# Editing a minibinder against a MobA/VirD2-like nuclease domain

The target is a MobA/VirD2-like nuclease domain-containing protein from Actinomycetes.

Target sequence: MIPNIVDGGDTAGLMRYLVGPGGAGEHEDPHLVAGDGVLLDFFPDRFELNVDVATQIASMLDRYMNVMRVHPTGRIRNFSAKTGKTEVIGRGRNHVWHCTLCLSPTESFLEDETWQLIATDFMDEMGFTEASGKAPCRWVAVRHGASKNGGDHIHIAANIVRGDGTKWSPWRDQVIAHRVCNSLEHKYGLEVLESREGAPVRGRR

Starting binder: MLSESFLLESLVNVIRKRSEEAALEALEALLARRGEDLDRIRDDDPVRAIARKAKPGLDEDDGLYLEKFFAKIRERIRRR

This is the structural model for those sequences.
Amino acid sequence: MIPNIVDGGDTAGLMRYLVGPGGAGEHEDPHLVAGDGVLLDFFPDRFELNVDVATQIASMLDRYMNVMRVHPTGRIRNFSAKTGKTEVIGRGRNHVWHCTLCLSPTESFLEDETWQLIATDFMDEMGFTEASGKAPCRWVAVRHGASKNGGDHIHIAANIVRGDGTKWSPWRDQVIAHRVCNSLEHKYGLEVLESREGAPVRGRR
Amino acid sequence: MLSESFLLESLVNVIRKRSEEAALEALEALLARRGEDLDRIRDDDPVRAIARKAKPGLDEDDGLYLEKFFAKIRERIRRR
Repeated sequence: MIPNIVDGGDTAGLMRYLVGPGGAGEHEDPHLVAGDGVLLDFFPDRFELNVDVATQIASMLDRYMNVMRVHPTGRIRNFSAKTGKTEVIGRGRNHVWHCTLCLSPTESFLEDETWQLIATDFMDEMGFTEASGKAPCRWVAVRHGASKNGGDHIHIAANIVRGDGTKWSPWRDQVIAHRVCNSLEHKYGLEVLESREGAPVRGRR
Repeated sequence: MLSESFLLESLVNVIRKRSEEAALEALEALLARRGEDLDRIRDDDPVRAIARKAKPGLDEDDGLYLEKFFAKIRERIRRR
């Protein structure tokens, strides 16, 4: 299972992208599989993900940031799975954390219930939830229907501002994410990918 | 920004789910749209107004739960 992390400052733009057709029309049947429990309670129909719902989810993701008046800024980082390197692509608002978790194309597709458990464990281990002993962040996981190209995957969108106005730290997040993905592969009986043994991120992010 | 209509519909839905934590957040957001803060509010009139707007969307059992939830909130306000 390979994590890919992108920083951003446009939560609504990310959510609209995730519920839209995607760059190659690969976004079919977008639905919620996991997230902050209170946030998910506002969206009882997990399959009703249109542009208006995406905007409402984005407002819920940003609630702590806006209520607490904490507006994270700094380097905008992008991890390239192709190069295995993290690059600084700009500076500005960086409150949205976007992580894709992707399985091998040869691995069987999981059930939504399995992805819910994996996403929740991943976010717990990454320190976004009360499991960290800190105030939780807001987050959702979006899954798409079967794609004709590529492995099974989910998209995680999180705001890094906690419910108490403190900030989740992105320091070494790609390295930590690879370690957590290795643990989850063993826990859930997923394929161990050879690309993880050579994972290029462990010196940079 | 979350609209009043969305927040009222959400309050109705989370009451049906018996999600007290989500109901509290919906109430806080509805009060904030009125310029009120639940922790600083001096009386329960804004809370009662929200309850009246939400109640028509609920059946009898859900309406009774809504009344119990709001009674807890009004008691918290009175104790301060």

All structures and binding outcomes described here are computed predictions, not measurements.

## Trial 1: Histidine in place of Leu2

Leu2, in the binder's opening loop, rests against target Gln56 and Ser59. With histidine there, computed binding goes down sharply, and the variant has no reliable placement on the target. A flat, polar ring is probably a poor substitute for leucine's branched hydrocarbon. The starting design remains the current lead.

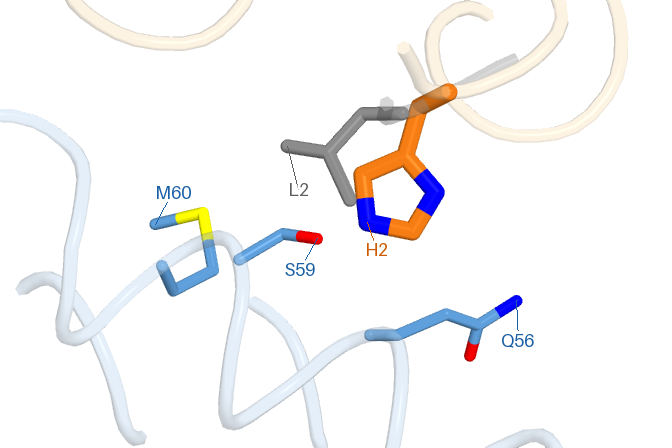
Histidine in place of Leu2, overlaid on the earlier pose near Gln56, Ser59 and Met60, with the old side chain gray, the new one orange and target residues blue. Throughout, dashed lines are the polar contacts of just the one model drawn; a bond that most other predictions lack is treated as absent in the text.

## Trial 2: Tryptophan in place of Ser10

Ser10, on the binder's first helix, lies against target Phe42. The calculation strongly disfavors tryptophan and finds no convincing bound arrangement. The space beside Phe42 may be too tight for so large a side chain.

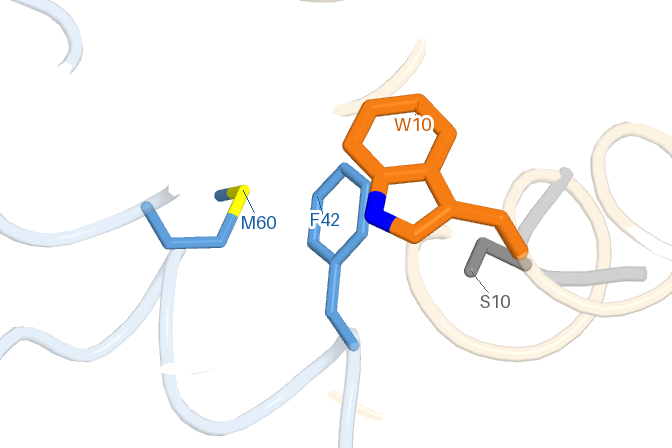
Tryptophan in place of Ser10, overlaid on the earlier pose near target Phe42 and Met60.

## Trial 3: Arginine in place of Glu25

Glu25, on the binder's second helix, contacts target Phe42 and forms salt bridges with target Arg63 and Arg138. Arginine makes the modelled interface deteriorate badly, leaving the pose uncertain. The likely cause is repulsion, since a positive charge now faces the target's arginines.

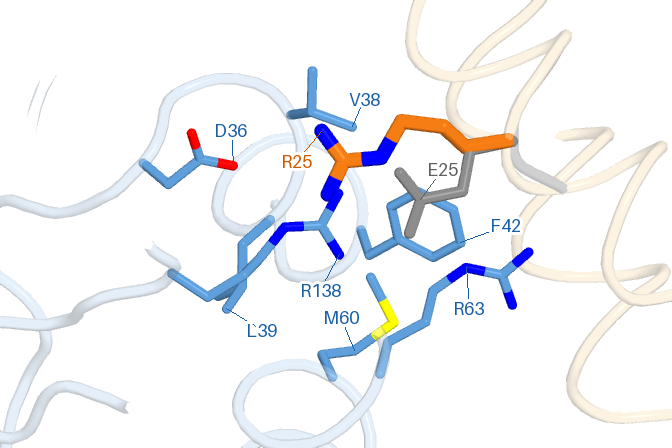
Arginine in place of Glu25, overlaid on the earlier pose near target Phe42, Arg63 and Arg138.

## Trial 4: Aspartate in place of Glu25

This edit shortens the same salt-bridging side chain by one carbon while keeping its charge. Computed binding drops steeply, again without a dependable pose. Negative charge alone is not enough: the side chain probably needs glutamate's length to reach the arginines and cover Phe42.

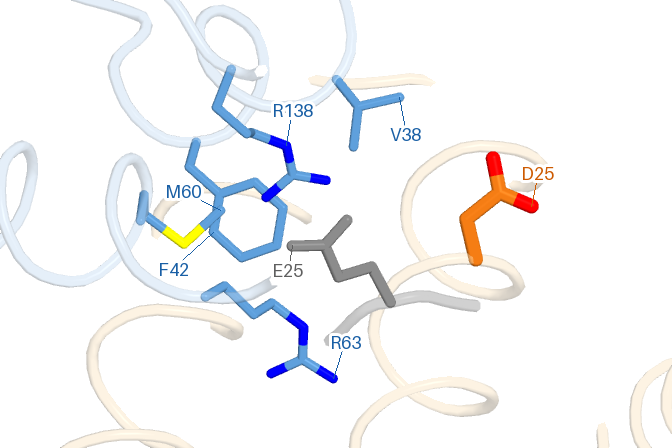
Aspartate in place of Glu25, overlaid on the earlier pose near target Phe42, Arg63 and Arg138.

## Trial 5: Glutamine in place of Lys17, arginine in place of Ala29

Lys17, on the binder's first helix, forms a salt bridge with target Asp41, while Ala29, on the second, grazes target Arg63. The pair is heavily disfavored by the calculation, and no trustworthy complex emerges. Losing the salt bridge or bringing a positive charge near Arg63 could be responsible, but the effects cannot be separated.

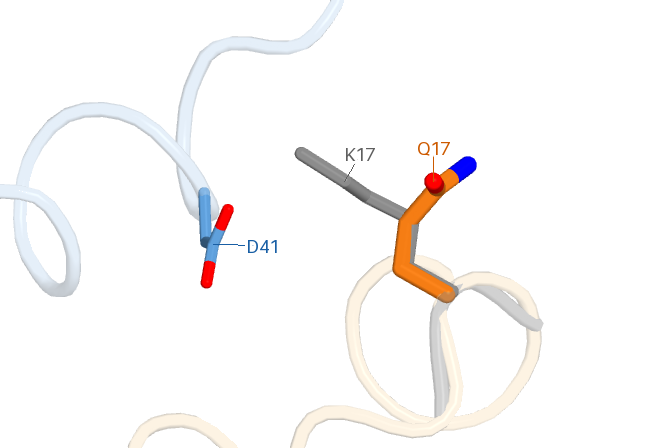
Glutamine in place of Lys17, overlaid on the earlier pose beside target Asp41.

## Trial 6: Histidine in place of Asn13, tyrosine in place of Ala51

Asn13, on the binder's first helix, only brushes target Pro44. Ala51, on the third, has no lasting contact with the target. The modelled interface improves greatly, and this variant becomes the current lead.

His13 lies against Pro44 and hydrogen-bonds to the backbone of target Phe43, while Tyr51 makes no steady contact. The pose also shifts: the backbone of binder Met1 bonds to target Asp52, binder Leu2 trades Ser59 for Asp52 and Val53, and binder Phe6 leaves Phe42 and Gln56. Histidine's combination of a ring and a hydrogen bond offers a plausible explanation, though an indirect contribution from Tyr51 cannot be excluded.

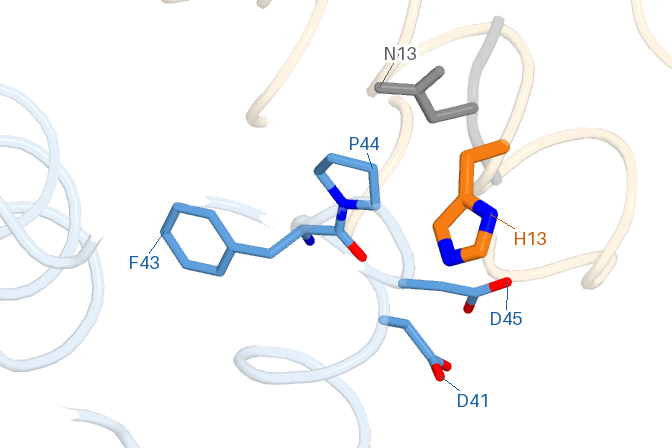
Histidine in place of Asn13, with target Asp41, Phe43, Pro44 and Asp45.

## Trial 7: Phenylalanine in place of Leu2, tyrosine in place of Phe6

Binder Leu2 now touches target Asp52, Val53 and Gln56, and Phe6, on the first helix, meets target Phe43, Pro44 and Phe47. Computed binding falls a long way, with no credible pose. Both edits add bulk and may crowd the interface, but this trial cannot assign the loss to either.

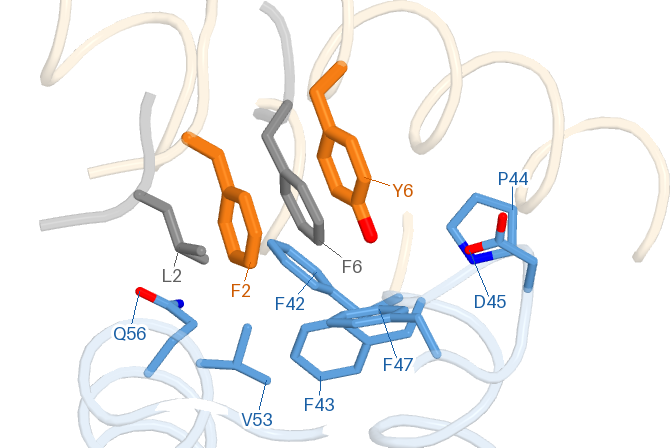
Phenylalanine in place of Leu2 and tyrosine in place of Phe6, near target Phe43, Pro44, Phe47, Val53 and Gln56.

## Trial 8: Aspartate in place of Glu60, arginine in place of Gly63

Both positions lie on the binder's fourth helix and have no persistent contact with the target. Computed binding is essentially unchanged, so neither edit is kept. The new residues also stay clear of the target, which probably explains the indifference. Elsewhere, binder Ser19 gains a hydrogen bond to target Asp41 as binder Val14 loses touch with it.

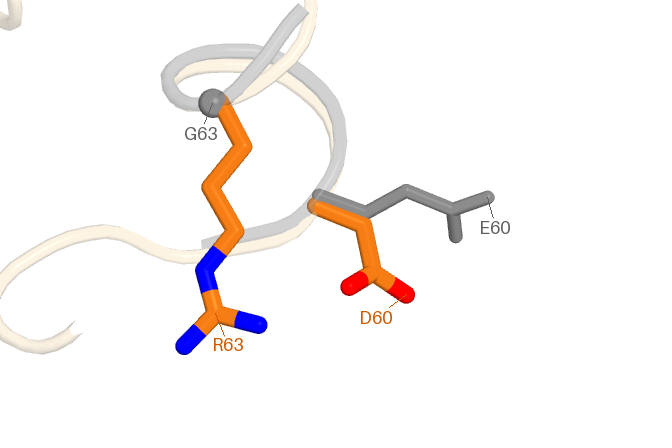
Aspartate in place of Glu60 and arginine in place of Gly63, with no target residue close enough to draw.

## Trial 9: Phenylalanine in place of Val14

Val14, on the binder's first helix, sits against target Asp41 and Phe42. Phenylalanine is strongly disfavored by the calculation. It touches the same residues, but binder Ser10 loses its hydrogen bond to the Phe42 backbone, and binder Phe6 moves from Pro44 and Phe47 toward Phe42. The larger ring seems to push the helix out of position.

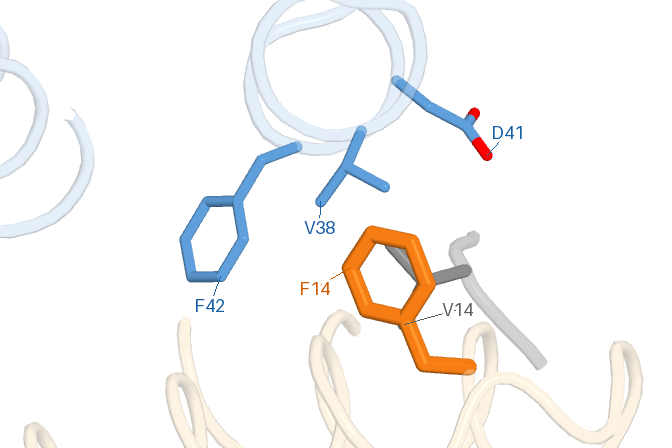
Phenylalanine in place of Val14, with target Val38, Asp41 and Phe42.

## Trial 10: Methionine in place of Glu9

Glu9, on the binder's first helix, makes only glancing contact with target Pro44. The modelled interface holds level, and the current lead stays. Met9 finds no steady partner, suggesting that this position is too peripheral for added hydrophobicity to help.

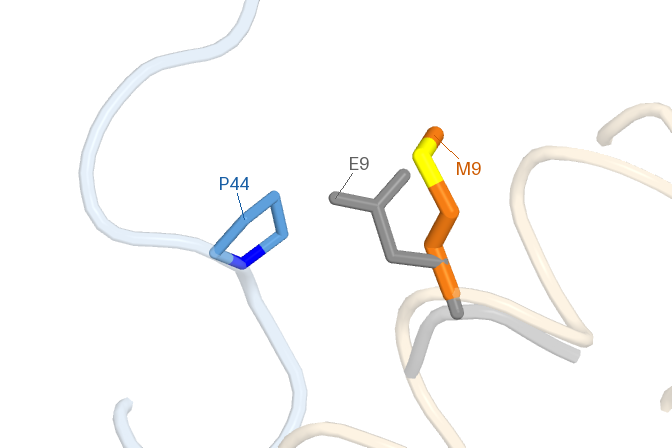
Methionine in place of Glu9, near target Pro44.

## Trial 11: Asparagine in place of Leu2

This edit puts a small amide where binder Leu2 meets target Asp52, Val53 and Gln56. Computed binding goes down. Asn2 hydrogen-bonds to Gln56 and the Asp52 backbone but gives up Val53. Binder Met1 loses its bond to Asp52, and binder Phe6 slides from Phe43 and Pro44 to Asp52 and Val53. The new polar contacts apparently do not repay the loss of leucine's nonpolar fit.

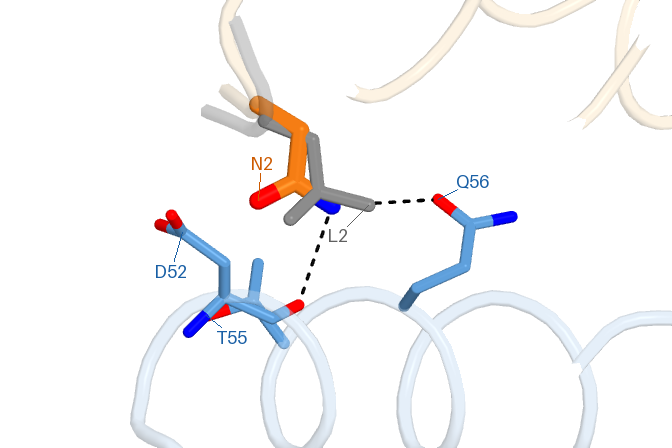
Asparagine in place of Leu2, with the old binder overlaid on the new pose near target Asp52, Thr55 and Gln56.

## Trial 12: Tyrosine in place of His13

Binder His13 bonds to the backbone of target Phe43 and leans on Pro44. With tyrosine, the modelled interface deteriorates. Tyr13 keeps neither interaction and only skims target Asp41. A ring alone seems insufficient, and histidine's compact size and well-placed nitrogen probably matter.

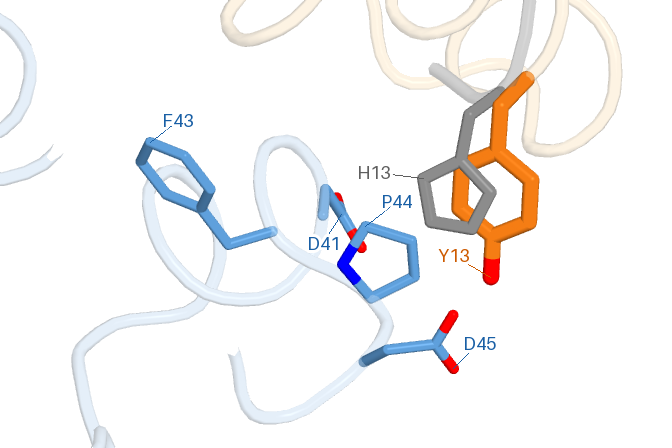
Tyrosine in place of His13, with target Asp41, Phe43, Pro44 and Asp45.

## Trial 13: Asparagine in place of Ser19

Ser19, in the loop between the binder's first two helices, touches target Asp41. Asparagine is favored by the calculation and is carried into the current lead. Asn19 hydrogen-bonds to both Asp41 and the backbone of target Gly37. Nearby, binder Ala22 settles against Val38, and binder Glu25 adds close contact with Arg138. The longer amide likely anchors the loop by spanning partners that serine cannot reach together.

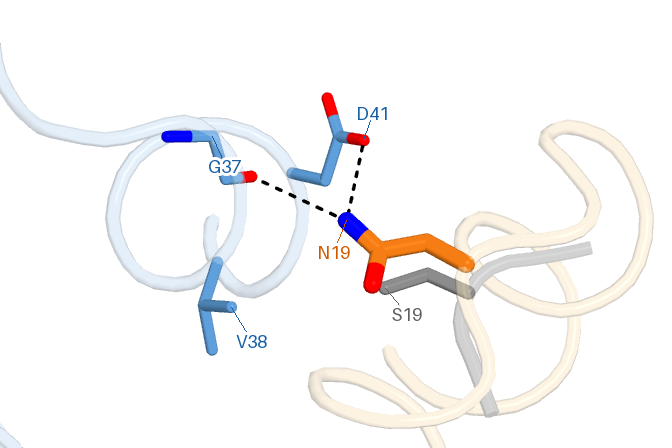
Asparagine in place of Ser19, with target Gly37, Val38 and Asp41.

## Trial 14: Tyrosine in place of Phe6, glutamine in place of Glu25

Binder Phe6 contacts target Phe43 and Pro44. Binder Glu25 lies along target Phe42 and Met60 and forms salt bridges with Arg63 and Arg138. Computed binding stays about the same, and the edits are not kept.

Tyr6 retains its partners and adds Val53. Gln25 still touches Met60 and Arg63 and hydrogen-bonds to Arg138, while binder Lys17 loses its salt bridge to Asp41. Unless the edits offset each other, length and hydrogen bonding matter more than charge at position 25. The tolerance of Tyr6 here also casts suspicion on Phe2 in trial 7.

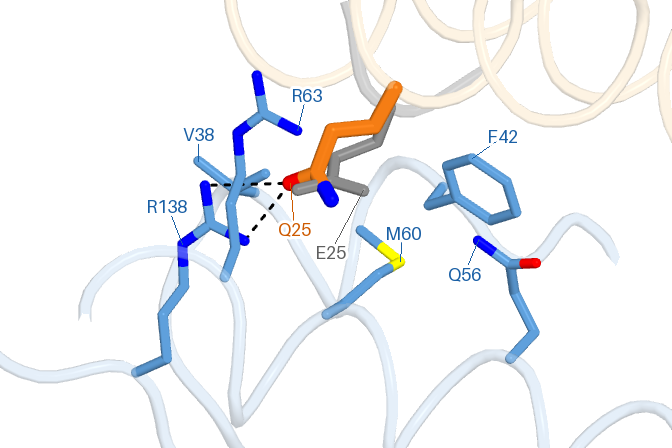
Glutamine in place of Glu25, with target Phe42, Met60, Arg63 and Arg138.

## Trial 15: Serine in place of Asn19, arginine in place of Glu21

Binder Asn19 links target Gly37 and Asp41. Glu21, on the binder's second helix, touches target Val38, hydrogen-bonds to Tyr64 and forms a salt bridge with Arg138. The modelled interface deteriorates severely.

Ser19 keeps a hydrogen bond to Asp41 but loses Gly37, and Arg21 retains only Val38. The pose shifts, with binder Leu2 and Phe6 returning toward their starting contacts. Serine was already the less favored residue at position 19, and reversing the charge near Arg138 probably deepens the loss.

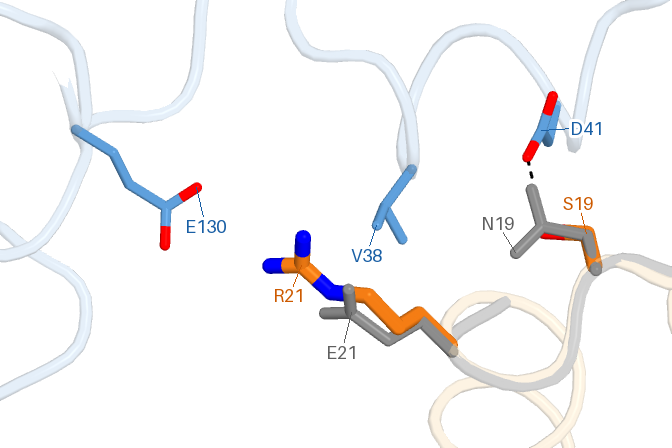
Serine in place of Asn19 and arginine in place of Glu21, with the old binder overlaid on the new pose near target Val38, Asp41 and Glu130.

## The resulting design

The best design is that of trial 13, carrying His13, Asn19 and Tyr51. The calculation favors it over the starting binder by a wide margin and models its interface with confidence.

Final binder: MLSESFLLESLVHVIRKRNEEAALEALEALLARRGEDLDRIRDDDPVRAIYRKAKPGLDEDDGLYLEKFFAKIRERIRRR

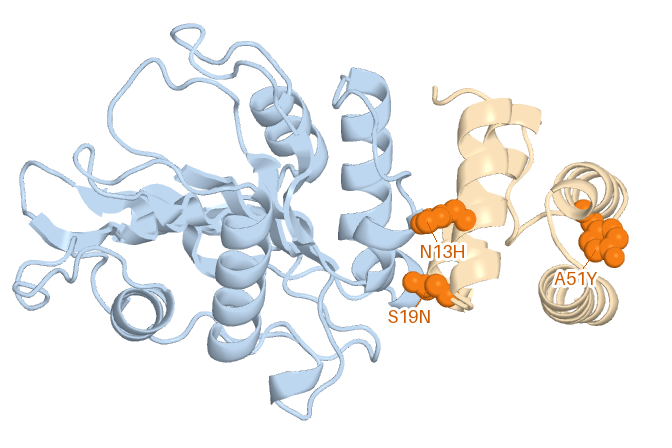
The whole final complex, with the target pale blue, the binder pale orange and side chains that differ from the start as orange spheres.

## What this target wants from a binder

The predictions favor a close fit around target Asp41 through Pro44. Binder Leu7, Val14 and Ala26 meet Phe42, Ser10 bonds to its backbone, and an aromatic ring at position 6 covers Phe43 and Pro44. Leucine is preferred at binder position 2, against target Asp52, Val53 and Gln56.

Among polar contacts, they favor histidine at binder position 13 for the Phe43 backbone and asparagine at 19 for Gly37 and Asp41, with Lys17 also pairing with Asp41. Binder Glu21 and Glu25 complement the target patch of Arg63, Tyr64 and Arg138, although glutamine may serve at 25.

The predictions argue against large aromatics at binder positions 10 and 14, tyrosine at 13, polar residues at 2, a shortened side chain at 25, and positive charge facing the target's arginines. The edits tried at binder positions 9, 60 and 63 offer no computed gain.